# Reading mutations in a minibinder against a PqqD family protein

The target is a PqqD family protein from Halobacteria, and the sequence shown may be one domain of it. The binding site lies mainly on its strands, bordered by loops and helical residues.

Target sequence: MGNGDELPGTAVIVATDDQLATTVDDETVLLQTDTGTYYGFNEVAARVWDVVQEATTVTEVVETIRAEYDVDASQCRRDVESILHEMEAADLVRIDLEPATAD

Starting binder, 74 residues: NPPSSDNLSKKEKKQLEVLLDKLLAKGITDNVELFLSFIDIAKELGVSFGDMMVFVDENYPEFRKVPVNYKPIN

The binder's second and third helices face a patch that includes target L20, T22, V24, V29 and Y38. Its C-terminal strand and flanking loops run alongside target Y38 to N42.

All structures and binding effects here are computed predictions, with no experimental measurements behind them. Each round mutates the working design, the best variant so far, and is compared with it.

## Round 1: Y70F

Problem: What happens when Y70F removes a hydroxyl from the binder's strand?

Solution: Predicted affinity holds steady, so the starting binder remains the working design. The ring still lies against target G40 but trades target Y38 for Y39. Binder K71 loses its contact with target T37 and its backbone hydrogen bond to Y38. Despite these shifts, the hydroxyl appears dispensable.

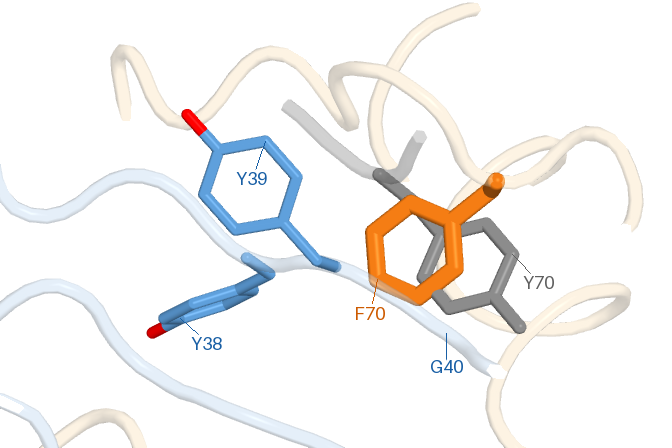
Y70F near target Y38, Y39 and G40, with the old binder laid onto the new pose, the old side chain gray, the new one orange and target residues blue. The close-ups each come from a single predicted structure, whose polar contacts are dashed; only those that persist from model to model count as bonds in the text.

## Round 2: I73M

Problem: I73M puts a flexible, unbranched side chain in the binder's last loop. Does it matter?

Solution: There is little change in predicted affinity, and I73 stays. Isoleucine rests against target Y39, F41 and E86, with backbone hydrogen bonds to G40 and N42. Methionine only grazes target N42. The contacts do not explain why that loss costs so little.

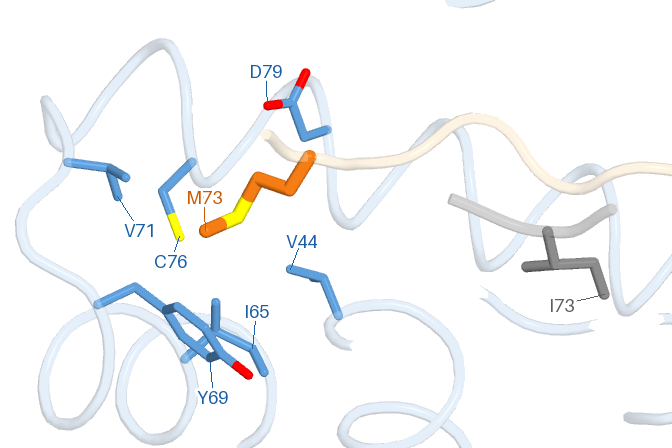
I73M, with the old binder laid onto the new pose and target V44, I65, Y69, V71, C76 and D79 drawn.

## Round 3: F49W

Problem: How does the larger ring of F49W fare in the binder's third helix?

Solution: Predicted affinity stays level, and the mutation is set aside. Both rings touch target V24, V29 and Y38, and the backbone hydrogen bond to target E27 persists. The patch seems to accept extra bulk without rewarding it.

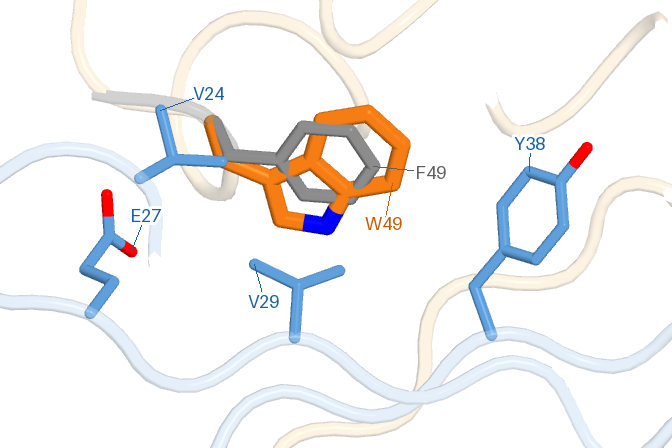
F49W beside target V24, E27, V29 and Y38.

## Round 4: P3S

Problem: P3S replaces a rigid proline in the binder's N-terminal loop. What follows?

Solution: The mutation leaves predicted affinity about where it was and is not kept. Neither residue makes lasting contact with the target, which probably accounts for the indifference.

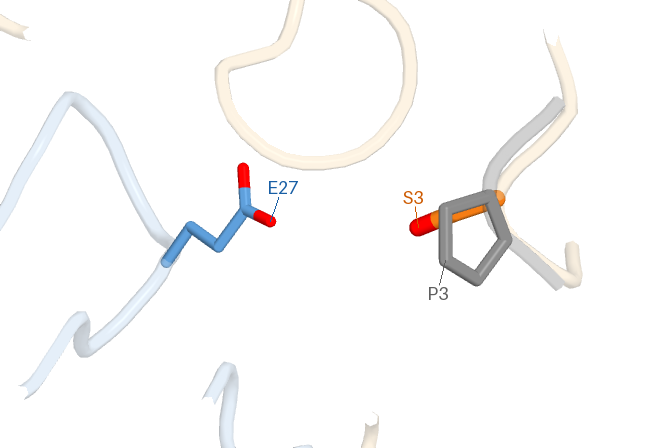
P3S, with target E27 drawn.

## Round 5: I39V and V68N

Problem: I39V shortens a side chain in the binder's second helix, while V68N makes a loop residue polar. What is their joint effect?

Solution: Predicted affinity rises sharply, and both mutations enter the working design. Binder V39 keeps target T22 and V24 but no longer reaches V29. Binder N68 gives up valine's contact with target Y38, while binder L36 now meets target L20.

A smaller residue at 39 may let the helix settle more comfortably, or asparagine may suit an exposed loop. Neither mutation is tested alone, so the gain belongs to the pair.

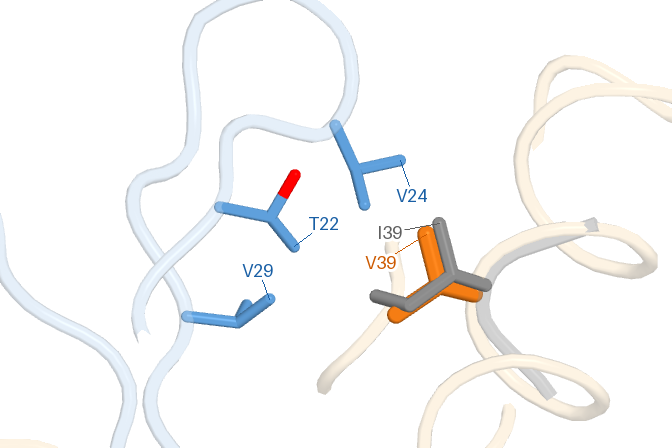
I39V beside target T22, V24 and V29.

## Round 6: V39W and N69T

Problem: What comes of combining V39W in the second helix with N69T in the loop before the binder's strand?

Solution: Predicted affinity falls steeply, and the pair is dropped. Beforehand, binder V39 touches target T22 and V24, and binder N69 pairs its backbone with target Y38. The variant cannot be placed reliably on the target. Crowding by tryptophan is plausible, although branched threonine could also strain the loop.

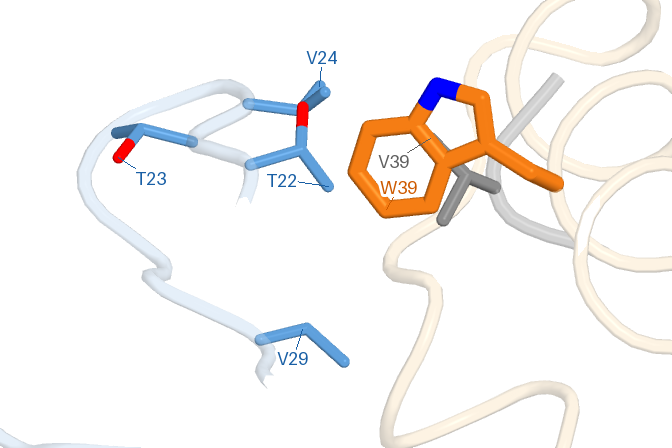
V39W with target T22, T23, V24 and V29.

## Round 7: D57E and N69G

Problem: D57E lengthens an acidic side chain in the third helix, and N69G removes a loop side chain. How does the binder respond?

Solution: With predicted affinity essentially unchanged, the working design stands. Binder position 57 has no stable target contact in either form. Glycine preserves the hydrogen bond to target Y38, which is made by the backbone and needs no side chain.

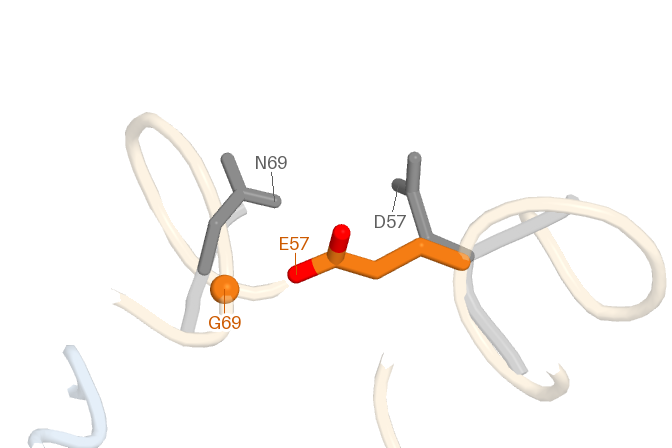
N69G and D57E, with no target residue close enough to be drawn.

## Round 8: F35I and K43I

Problem: What happens when F35I and K43I place two isoleucines in the binder's second helix?

Solution: A large fall in predicted affinity rules the pair out. Binder F35 normally spans target L20, T22, V29, L30, L31 and Y38, while binder K43 leans on target V24. No dependable bound arrangement emerges for the variant. Isoleucine probably cannot cover the ring's broad, mostly hydrophobic footprint, though K43I may contribute.

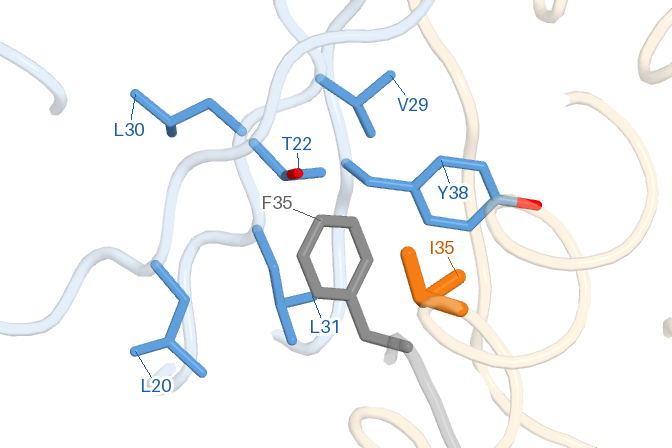
F35I among target L20, T22, V29, L30, L31 and Y38.

## Round 9: P72V

Problem: P72V exchanges proline for valine in the binder's strand. What does that do?

Solution: Predicted affinity rises by a wide margin, and V72 joins the working design. Either residue only brushes target G40 and E86. The new contacts appear on both sides: binder P67 with target G36, binder N68 with target Y38, and binder N74 with target N42.

Valine favors an extended backbone, whereas proline often distorts strands. The likely benefit is a better fit for the whole segment.

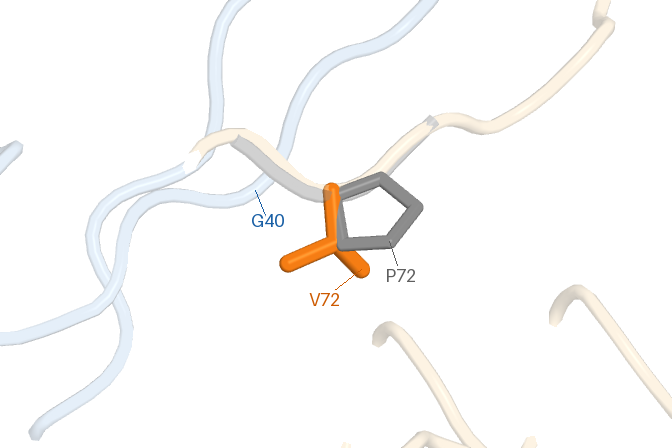
P72V near target G40.

## Round 10: P67Y and N69G

Problem: How does the binder fare with both P67Y and N69G in the loop leading to its strand?

Solution: Predicted affinity rises, and both are carried forward. Binder Y67 lies against target Y38, where proline touched target G36, and binder G69 retains the backbone bond to Y38. Target Y38 also gains hydrogen bonds from binder N31 and the backbone of binder F35, while losing contact with binder N68. Binder N31 switches from the backbone of target T33 to that of G36.

N69G was part of a neutral pair in round 7, which points toward the tyrosine, but the two mutations may cooperate.

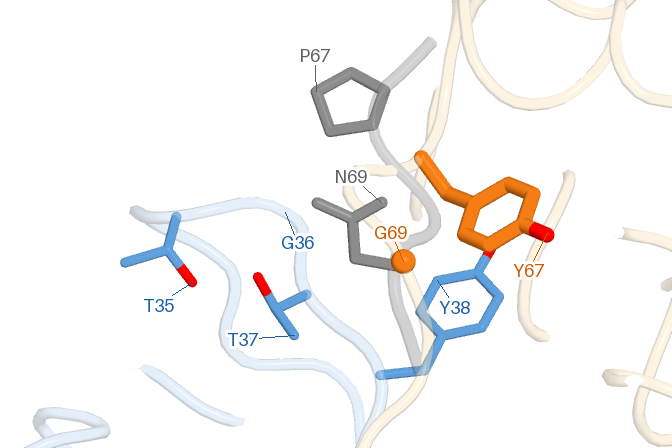
P67Y and N69G beside target T35, G36, T37 and Y38.

## Round 11: F49Y

Problem: Does adding a hydroxyl through F49Y, in the third helix, make a difference?

Solution: Predicted affinity scarcely moves, so F49 remains. Tyrosine keeps target V24 and V29 and the backbone bond to E27, but loses Y38. That particular ring contact appears optional.

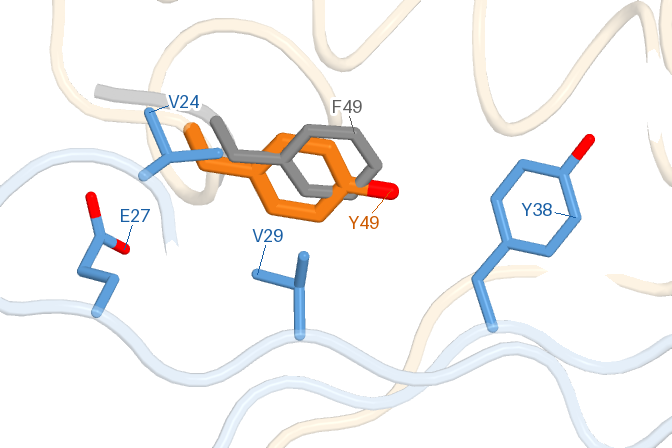
F49Y with target V24, E27, V29 and Y38.

## Round 12: F49E and Y70F

Problem: F49E brings a charge to the third helix, alongside Y70F in the strand. What is the result?

Solution: Predicted affinity falls, and neither is kept. Binder E49 hydrogen-bonds to target T22 and retains V29 and E27, but leaves V24 and Y38. Binder F70 keeps tyrosine's contacts. Elsewhere, binder V32 loses target L31, binder V39 loses target V24, and binder N68 loses its bond to target T35.

Since Y70F alone was neutral in the starting binder, glutamate is the likelier cause. A carboxylate should be costly on a hydrophobic patch near acidic target E27.

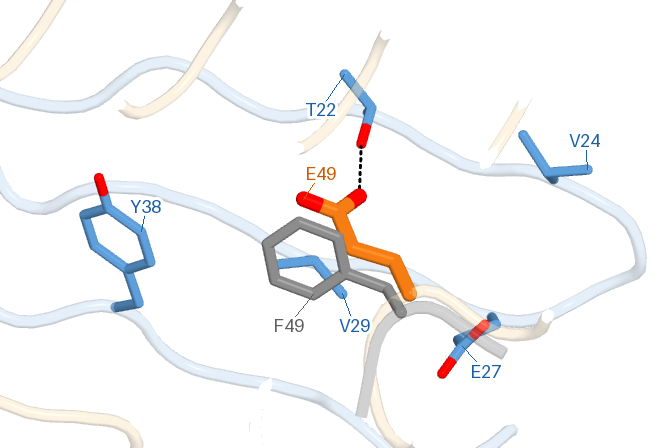
F49E beside target T22, V24, E27, V29 and Y38.

## Round 13: F35D and M53I

Problem: What do F35D in the second helix and M53I in the third do together?

Solution: The pair sends predicted affinity far down and is discarded. Binder D35 hydrogen-bonds to target T22 and Y38 and still touches L31, but abandons L20, V29 and L30. Binder N31 loses its bonds to target G36 and Y38, returning to T33, and binder V32 loses target L31.

Binder I53 touches target Y38 just as methionine does, so suspicion rests on the missing ring. New hydrogen bonds seem poor compensation for lost hydrophobic burial.

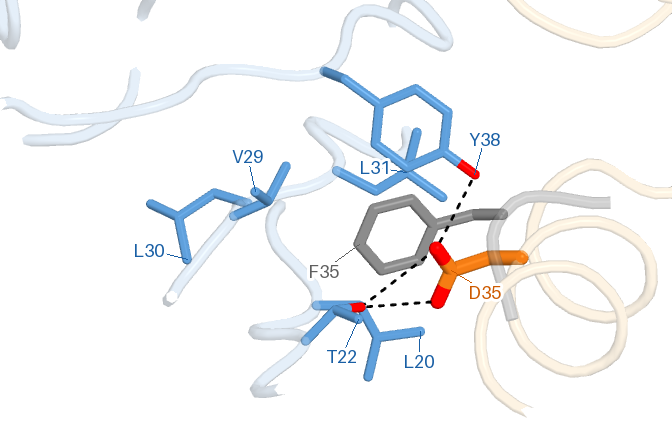
F35D among target L20, T22, V29, L30, L31 and Y38.

## Round 14: L36S

Problem: L36S puts a small polar residue in the second helix. What is the effect?

Solution: Predicted affinity is much the same, and L36 stays. Serine gives up target L20, as does binder F35, but binder V32 picks up that contact and may compensate.

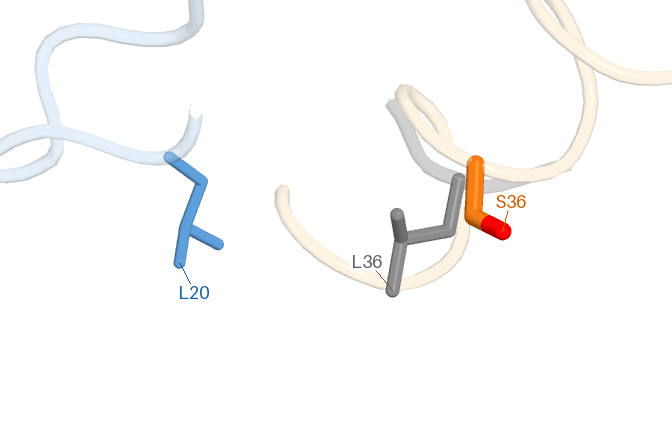
L36S near target L20.

## Round 15: G50K and G69Q

Problem: What happens when two glycines gain side chains, through G50K in the third helix and G69Q in the loop?

Solution: Predicted affinity falls, so both glycines remain. Their backbone bonds, to target E27 and Y38 respectively, survive, and binder N68 gains a hydrogen bond to target T37. However, binder N31 loses its bonds to target G36 and Y38, and binder F35 loses its backbone bond to Y38. Either added side chain might disturb this network indirectly.

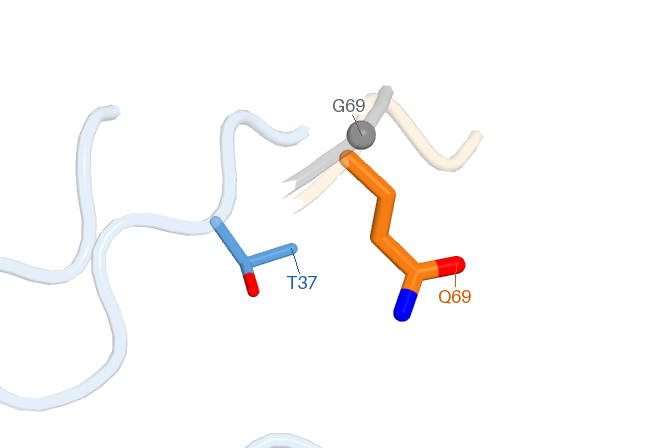
G69Q near target T37.

## Round 16: F49I

Problem: F49I swaps an aromatic ring for a branched aliphatic group in the third helix. How does it compare?

Solution: No real shift in predicted affinity results, and the working design is unchanged. Isoleucine keeps target V24 and V29 and the backbone bond to E27, and now rests against E27 while losing Y38. Hydrophobic coverage seems to matter more here than aromaticity.

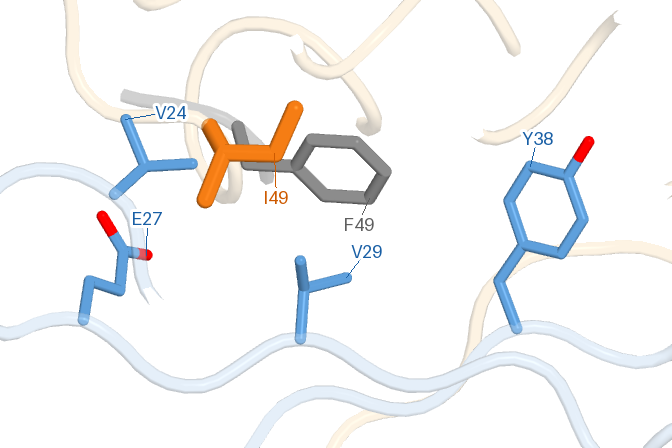
F49I with target V24, E27, V29 and Y38.

## The resulting design

The best variant overall comes from round 10. It carries I39V, P67Y, V68N, N69G and P72V, with a confidently modelled interface and predicted affinity far above that of the start.

Final sequence: NPPSSDNLSKKEKKQLEVLLDKLLAKGITDNVELFLSFVDIAKELGVSFGDMMVFVDENYPEFRKVYNGYKVIN

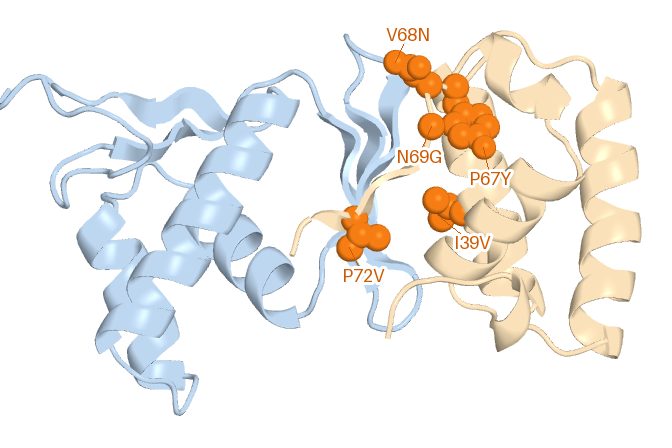
The whole final complex, with the target pale blue, the binder pale orange and side chains that differ from the start as orange spheres.

## What this target wants from a binder

The predictions favor hydrophobic coverage of the target's strands. Binder F35 has the broadest footprint, and both pairs that replace it fare very badly. At binder position 49, phenylalanine, tryptophan, tyrosine and isoleucine all serve to cover target V24 and V29. Acidic residues look best avoided at both positions. At binder 39, compact valine is favored and tryptophan is suspect, although these warnings all come from paired mutations.

They also favor backbone pairing with target Y38, G40 and N42, supplied by binder G69, K71 and I73. Valine at binder 72 is clearly preferred to proline, even though it hardly meets the target.

Around target Y38, the preferred model has an aromatic residue at binder 67, glycine at 69, and hydrogen bonds from binder N31 and the F35 backbone. Adding long side chains at binder 50 and 69 together is disfavored, while the substitutions tried at binder 3, 36, 57, 70 and 73 appear to make little predicted difference.